# Mutating a minibinder against Mini-ribonuclease 3

The target was Mini-ribonuclease 3 from Eubacteriales.

Target sequence: MNNQDCSAAVYAYVGDAVLEVYIREKLASSGISDTGTLSAMAQKLVCAEAQSLRLENILPLLSDEETTVYRLGRNHKTKTTPKHSTPGQYHRATGFEAVFGWLHLSGKTERARELFSAAYSDI

Starting binder sequence: QSEAERRRALIRRIAHIARQADKLGDKALSDRAVGLILRVFQGGSLAEARREYRRLERELERLEAQ

The two are predicted to dock like this:
Amino acid sequence: MNNQDCSAAVYAYVGDAVLEVYIREKLASSGISDTGTLSAMAQKLVCAEAQSLRLENILPLLSDEETTVYRLGRNHKTKTTPKHSTPGQYHRATGFEAVFGWLHLSGKTERARELFSAAYSDI
Amino acid sequence: QSEAERRRALIRRIAHIARQADKLGDKALSDRAVGLILRVFQGGSLAEARREYRRLERELERLEAQ
């Protein structure tokens, strides 16, 4: 494992939280106040399966640098197999998250929100 | 009223089903309700959503009667 692999894992770690915040912001306009229901809605939007599908909306929009970050996250080796997604879905979701984490940690908030809006254009 | 207001109103009605089904231990019914909420939130057909809502409402009534 090299320093780029370690950085990609950290990017995905941060990106998970960034995407959660963006999704919860969108759900705040739903009119629902029950946090259990809001959490169930958020889970369906942030799970690896959903992220893998949303990735398809933004892959052609990624810069070369963003594509590199995506690939590093997608290709990052893990010691555990996720219980709720296929390995392919998990790897693509990790790459997806890594892009958002990297953008956030790089101070590129406007770009991160632009890509989020494209990925989740139906909400 | 506006379509947005109609969507939010329907979402609230479905959310009641999701919460009550979960409270009564019917996770499958609750999950179907959450899925319907998301379809409405994502711009799905209100006519189709109201039809499914009525089906979910009948299922909840049967559950509550047990």

All structures and binding outcomes here were predicted by computer, and none was measured experimentally.

## 1. Arg8 and Gln42

The first mutant changed the binder's arginine 8 to phenylalanine and glutamine 42 to glutamate. Predicted affinity fell far below that of the baseline, the starting design, and no reliable complex emerged. Arg8, in helix 1, had rested on the target's loop residue Ser30. Gln42, in helix 2, had hydrogen-bonded to the target's Asp122, which a glutamate might repel.

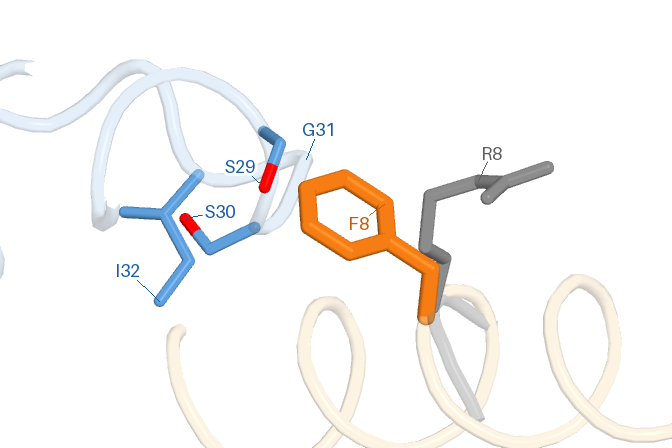
Arginine 8 to phenylalanine, overlaid on the baseline pose near target residues Ser29 to Ile32, with the old side chain gray, the new one orange and the target blue. Only one of the repeated predictions is pictured each time, with dashes for its possible hydrogen bonds; the text goes by what most predictions agree on, which may be fewer bonds.

## 2. Arg19

Changing arginine 19 to alanine left predicted affinity about the same, and the baseline was kept. This helix 1 arginine had lain against the target's Asp34, whereas alanine only grazed Asp34 and Thr37. The binder's Phe41 also lost contact with the target's Lys26. Neither contact seemed to contribute much.

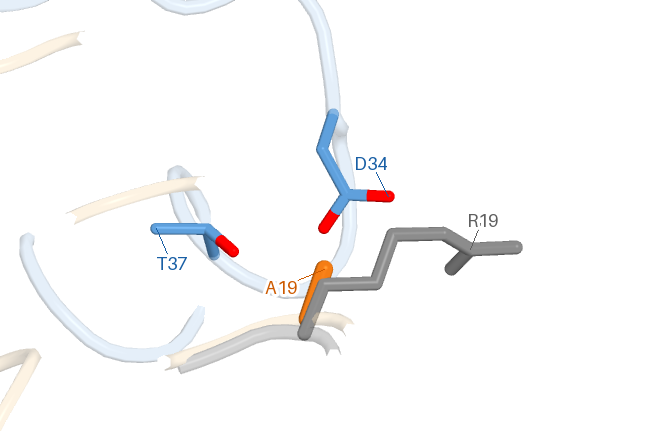
Arginine 19 to alanine, beside the target's Asp34 and Thr37.

## 3. Ile11, Leu38 and Phe41

Mutating isoleucine 11 to glutamate, leucine 38 to tryptophan and phenylalanine 41 to leucine gave a much poorer predicted binder, with no dependable pose. Ile11, in helix 1, had packed against the target's Ile32. In helix 2, Leu38 had met the target's Met41, Lys44 and Leu45, while Phe41 had reached Lys26, Leu27, Ser30 and Ile123. Three largely nonpolar contacts changed together, so none could be singled out.

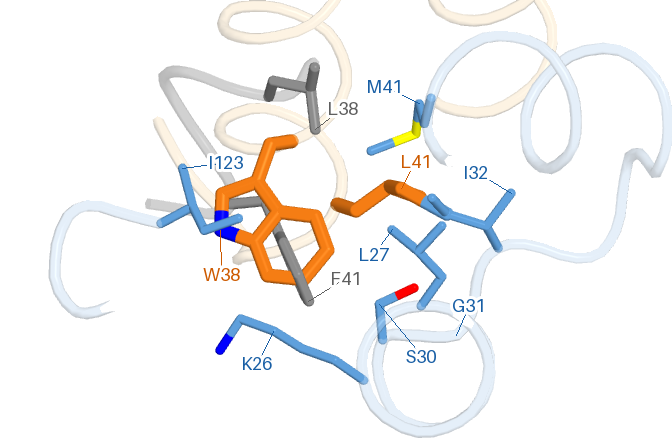
Leucine 38 to tryptophan and phenylalanine 41 to leucine, with target residues including Leu27, Met41 and Ile123.

## 4. Ile11 and Leu38

With isoleucine 11 changed to leucine and leucine 38 to tyrosine, predicted affinity fell steeply, and the binder could not be placed with confidence. The first mutation kept a hydrocarbon of the same size. The second put a rigid ring where leucine had fitted against the target's Met41 and Leu45, making crowding a plausible cause.

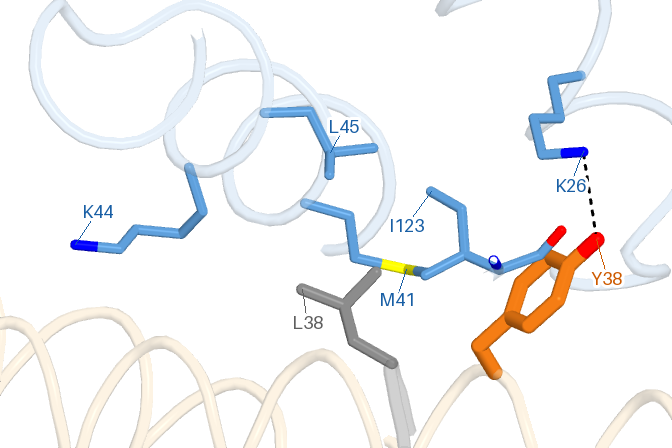
Leucine 38 to tyrosine, near the target's Met41, Lys44 and Leu45.

## 5. Ile11 and Leu38

This mutant paired isoleucine 11 to leucine with leucine 38 to isoleucine. It was a poorer predicted binder, and the baseline stood. Ile38 kept the target's Met41, Lys44 and Leu45 as partners, but Leu11 only brushed Ser30 and Ile32, and the binder's Phe41 lost the target's Lys26. Since only position 38 differed from mutant 4, isoleucine appeared better tolerated there than tyrosine.

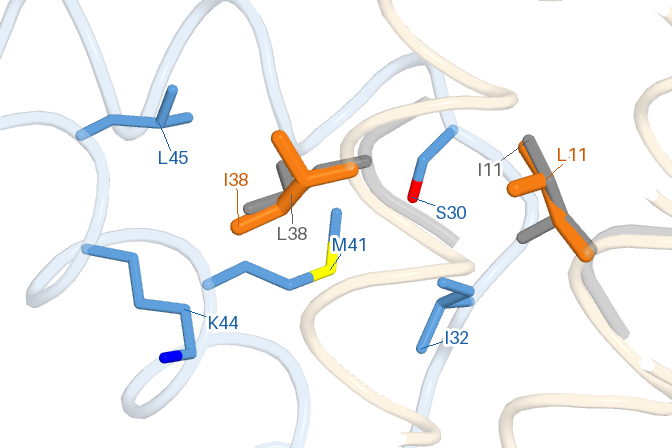
Leucine 38 to isoleucine and isoleucine 11 to leucine, with the target's Ser30, Ile32, Met41, Lys44 and Leu45.

## 6. Ile11, Ile37 and Leu38

Changing isoleucine 11 to phenylalanine, isoleucine 37 to glycine and leucine 38 to phenylalanine made predicted affinity fall sharply, leaving the pose uncertain. Ile37, in helix 2, had spanned the target's Ile32 and Met41. Glycine removed that side chain and tends to destabilize helices, while the two new rings may have fitted poorly.

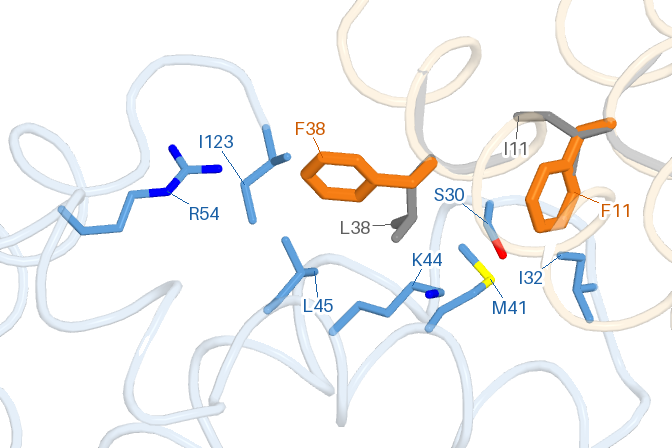
Leucine 38 to phenylalanine and isoleucine 11 to phenylalanine, overlaid on the baseline pose near the target's Ile32, Met41 and Leu45.

## 7. Ile37 and Gln42

Isoleucine 37 to valine, together with glutamine 42 to histidine, produced a far poorer predicted binder that had no trustworthy pose. Valine, one carbon smaller, may have reached less well toward the target's Ile32 and Met41. Histidine may have been too rigid to lie along the target's Asp122 and Ile123 as glutamine had.

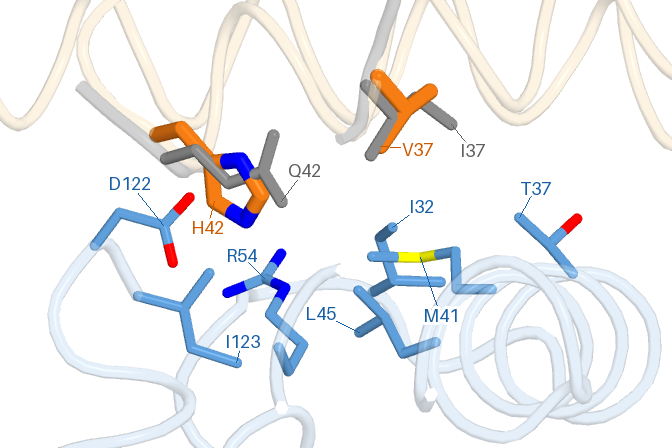
Glutamine 42 to histidine and isoleucine 37 to valine, with target residues including Ile32, Met41, Asp122 and Ile123.

## 8. Ile11 and Gln42

When isoleucine 11 was changed to arginine and glutamine 42 to methionine, predicted affinity rose, and this mutant became the baseline. Arg11 traded packing on the target's Ile32 for packing on Ser30 and a hydrogen bond to its backbone. Loops often leave backbone groups free for such a long polar side chain.

Met42 gave up the hydrogen bond to the target's Asp122 but still lay against it and Ile123, a natural partner for a flexible nonpolar residue. The binder's Phe41 lost the target's Lys26. Either mutation could have supplied the gain.

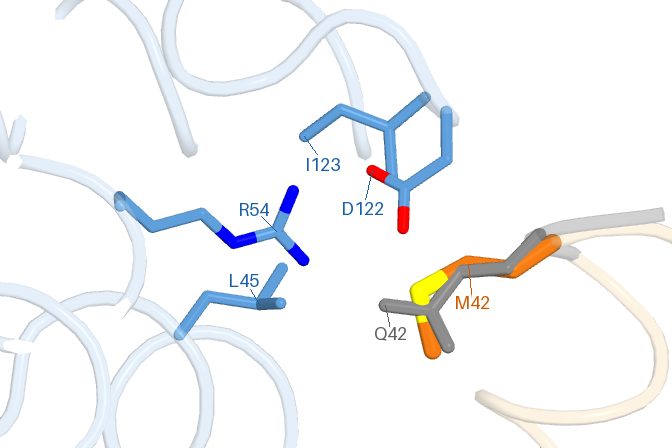
Glutamine 42 to methionine, among the target's Leu45, Arg54, Asp122 and Ile123.

## 9. Arg8, Arg11 and Leu38

The mutations arginine 8 to proline, arginine 11 to glutamate and leucine 38 to tyrosine gave a much poorer predicted binder, without a credible complex. In the baseline, Arg8 now rested on the target's Gly31. Proline could have distorted helix 1, glutamate could not donate Arg11's hydrogen bond, and tyrosine again added bulk at position 38.

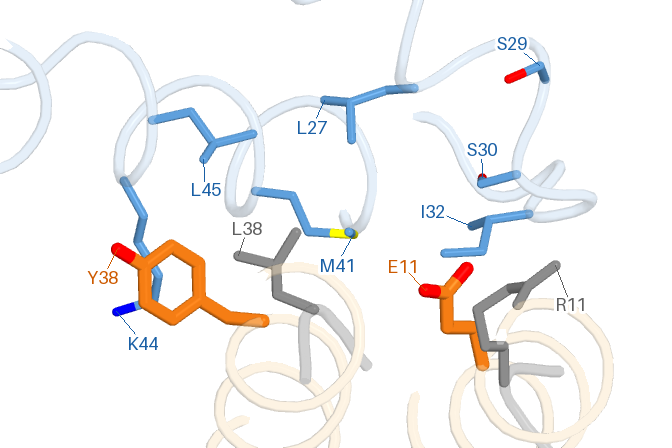
Leucine 38 to tyrosine and arginine 11 to glutamate, with target residues including Ser30, Met41 and Leu45.

## 10. Arg8, Arg11 and Asp31

Here arginine 8 went to tyrosine, arginine 11 to valine and aspartate 31 to glutamate. Predicted affinity fell a long way, and no pose was convincing. Valine's side chain could not hydrogen-bond to the target's Ser30. Asp31, in helix 2, had formed a salt bridge with the target's Lys44, and glutamate preserved its charge, so the loss of both arginines was a reasonable suspect.

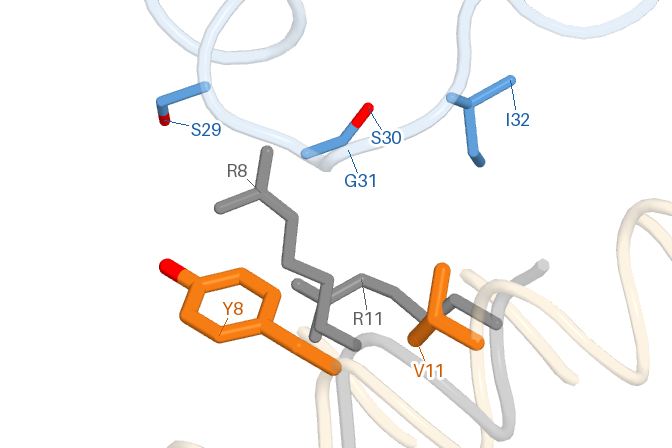
Arginine 11 to valine and arginine 8 to tyrosine, beside target residues Ser29 to Ile32.

## 11. Arg8 and Ala18

Mutating arginine 8 to glutamate and alanine 18 to leucine yielded a far poorer predicted binder whose placement was unresolved. Glutamate reversed the charge next to the target's Gly31. Ala18, in helix 1, had only skimmed the target's Thr37, but that need not have meant there was room for leucine.

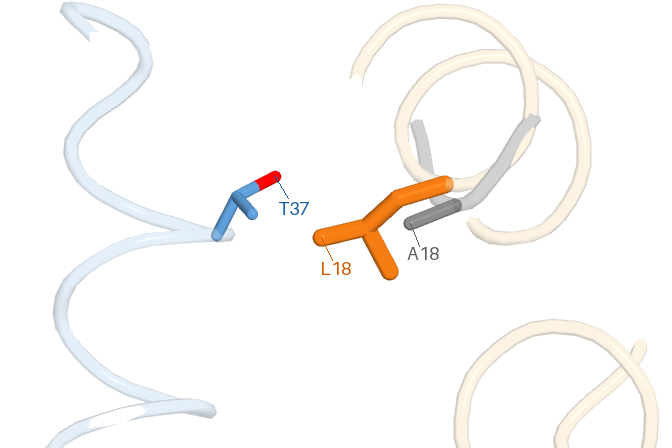
Alanine 18 to leucine, overlaid on the baseline pose beside the target's Thr37.

## 12. Gly35

The single mutation glycine 35 to aspartate gave a better predicted binder and was carried into the baseline. Glycine, in helix 2, had scarcely reached the target's Lys44. Aspartate packed against that lysine and formed a salt bridge with it, joining the binder's Asp31 one helical turn away. The binder's Arg12 also gained contact with the target's Gly31. The added charge pairing was the likeliest explanation.

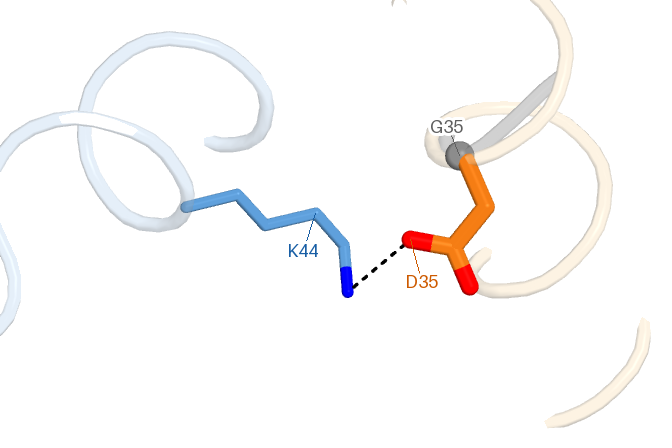
Glycine 35 to aspartate, beside the target's Lys44.

## 13. Arg19

On the new baseline, arginine 19 to alanine again left predicted affinity essentially unchanged, and it was not retained. Packing on the target's Asp34 gave way to glancing contact with Asp34 and Thr37. Despite their opposite charges, Arg19 and Asp34 had not formed a salt bridge, which may explain why so little changed.

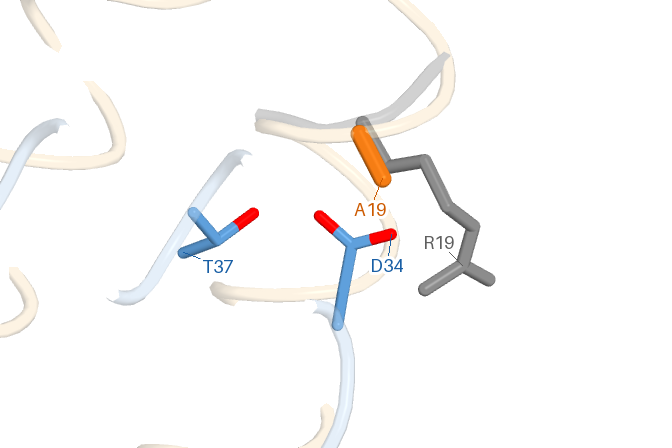
Arginine 19 to alanine, near the target's Asp34 and Thr37.

## 14. Arg19 and Asp31

Predicted affinity fell heavily on changing arginine 19 to aspartate and aspartate 31 to alanine, and no reliable pose remained. Unlike a neutral alanine, Asp19 might have repelled the target's Asp34. Ala31, meanwhile, removed one of the two acids paired with the target's Lys44.

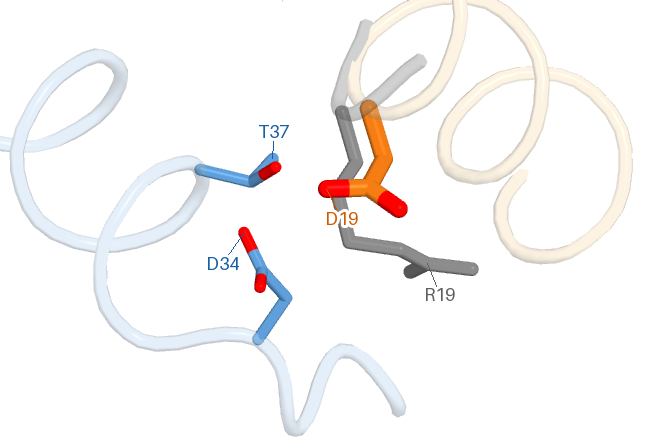
Arginine 19 to aspartate, with the target's Asp34 and Thr37.

## 15. Arg19 and Phe41

A mutant combining arginine 19 to leucine with phenylalanine 41 to asparagine was a much poorer predicted binder, and its docking was uncertain. Phe41 had lain against the target's Leu27, Ser30 and Ile123, a mostly nonpolar surface that a small amide would probably cover badly. Leucine beside the target's charged Asp34 may also have contributed.

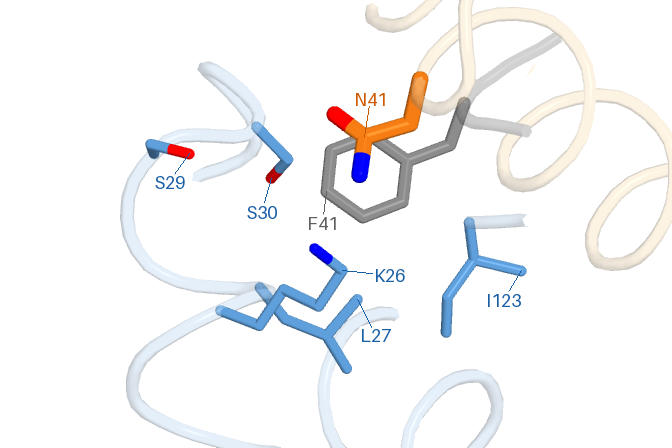
Phenylalanine 41 to asparagine, with target residues including Leu27, Ser30 and Ile123.

## 16. Asp31, Asp35 and Met42

Changing aspartate 31 to arginine, aspartate 35 to glycine and methionine 42 to glutamine made predicted affinity fall markedly. Both salt bridges to the target's Lys44 disappeared, and Arg31 and Gly35 hardly reached it. Gln42 recovered its hydrogen bond to the target's Asp122, but this apparently could not offset leaving the lysine without its acids and near another positive charge.

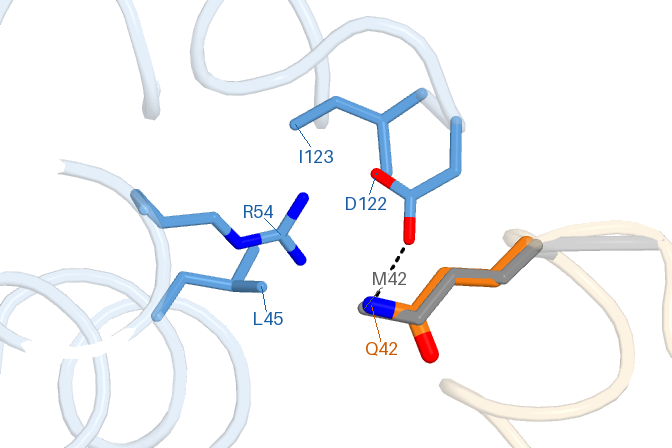
Methionine 42 to glutamine, among the target's Leu45, Arg54, Asp122 and Ile123.

## 17. Arg12, Arg19 and Phe41

With arginine 12 changed to glutamine, arginine 19 to alanine and phenylalanine 41 to leucine, the mutant was a better predicted binder and replaced the baseline. Gln12, in helix 1, kept arginine's packing on the target's Gly31 and added a hydrogen bond to its backbone. The binder's Arg8 gained another to the backbone of the target's Ser29, although Arg11 no longer packed on Ser30.

Ala19 rested on the target's Asp34, while Leu41 kept Ile123 but lost Leu27 and Ser30. Ala19 alone had made little difference, so the gain probably involved the other mutations, perhaps through the new backbone bonds.

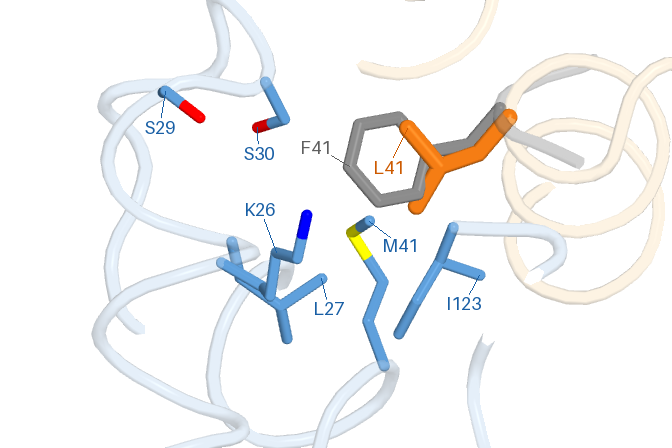
Phenylalanine 41 to leucine, with target residues including Leu27, Ser30 and Ile123.

## 18. Asp31, Val34 and Leu41

Aspartate 31 to glutamate, valine 34 to threonine and leucine 41 to glutamine together gave a far poorer predicted binder. Glu31 kept the salt bridge to the target's Lys44, and the binder's Arg11 regained packing on the target's Ser30. Thr34, in helix 2, met the target's Ala40, Met41 and Lys44 as valine had, but with a hydroxyl replacing a methyl. Gln41 only grazed the target's Ser30, Asp122 and Ile123. Added polarity at these two hydrophobic positions was a likely cost.

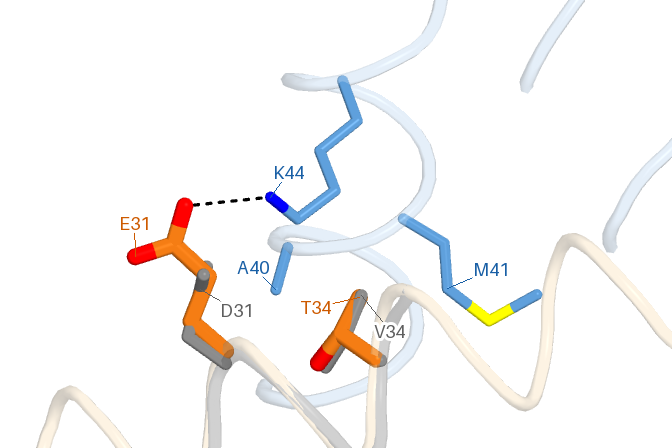
Valine 34 to threonine and aspartate 31 to glutamate, beside the target's Ala40, Met41 and Lys44.

## 19. Arg8, Asp31 and Leu41

On changing arginine 8 to glutamine, aspartate 31 to tyrosine and leucine 41 to phenylalanine, predicted affinity fell substantially. Gln8 still touched the target's Gly31 but lost the bond to Ser29, and the binder's Gln12 stopped packing on Gly31. Tyr31 lay against the target's Lys44 without a salt bridge. Phe41 met the target's Lys26, Leu27 and Ser30 instead of Ile123. Because earlier baselines had carried phenylalanine, the lost polar bonds seemed the likelier cause.

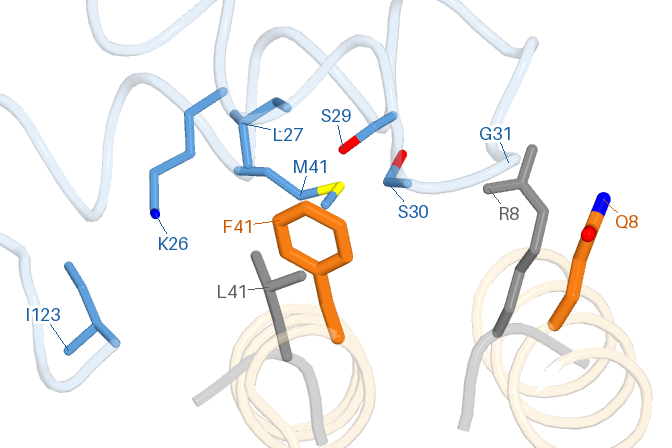
Leucine 41 to phenylalanine and arginine 8 to glutamine, with target residues including Leu27, Ser29, Gly31 and Ile123.

## What the predictions favor

The best design was mutant 17, a far better predicted binder than the start, with a confidently modelled interface. It carried Arg11, Gln12, Ala19, Asp35, Leu41 and Met42.

Final binder sequence: QSEAERRRALRQRIAHIAAQADKLGDKALSDRAVDLILRVLMGGSLAEARREYRRLERELERLEAQ

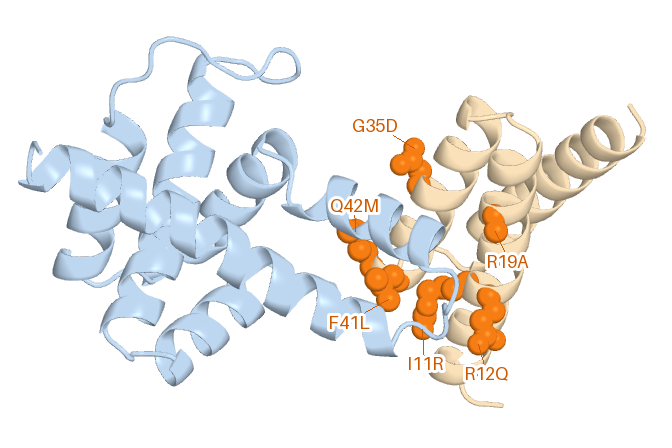
The final complex, with the target pale blue, the binder pale orange and the side chains that differ from the start as orange spheres.

Along the target's Ser29 to Gly31, the predictions favored long polar side chains that hydrogen-bond to the backbone: the binder's Arg8, Arg11 and Gln12. Opposite the target's Lys44 they favored acids at binder positions 31 and 35, with Asp35 the only gain traced to a single mutation.

The nonpolar contacts were best served by aliphatic residues. The binder's Ala15 and Ile37 met the target's Ile32, and Val34, Ile37 and Leu38 surrounded its Met41. Beside the target's Ile123, the predictions favored leucine at binder position 41 and methionine at 42. Position 19 needed no more than alanine.

The mutants suggested avoiding aromatic rings at binder position 38, smaller residues at 37, polar ones at 34 and 41, acids at 8, 11, 19 and 42, and any replacement of Arg8 or Asp31. These mutations always came with others, so each warning remains an inference from the predictions.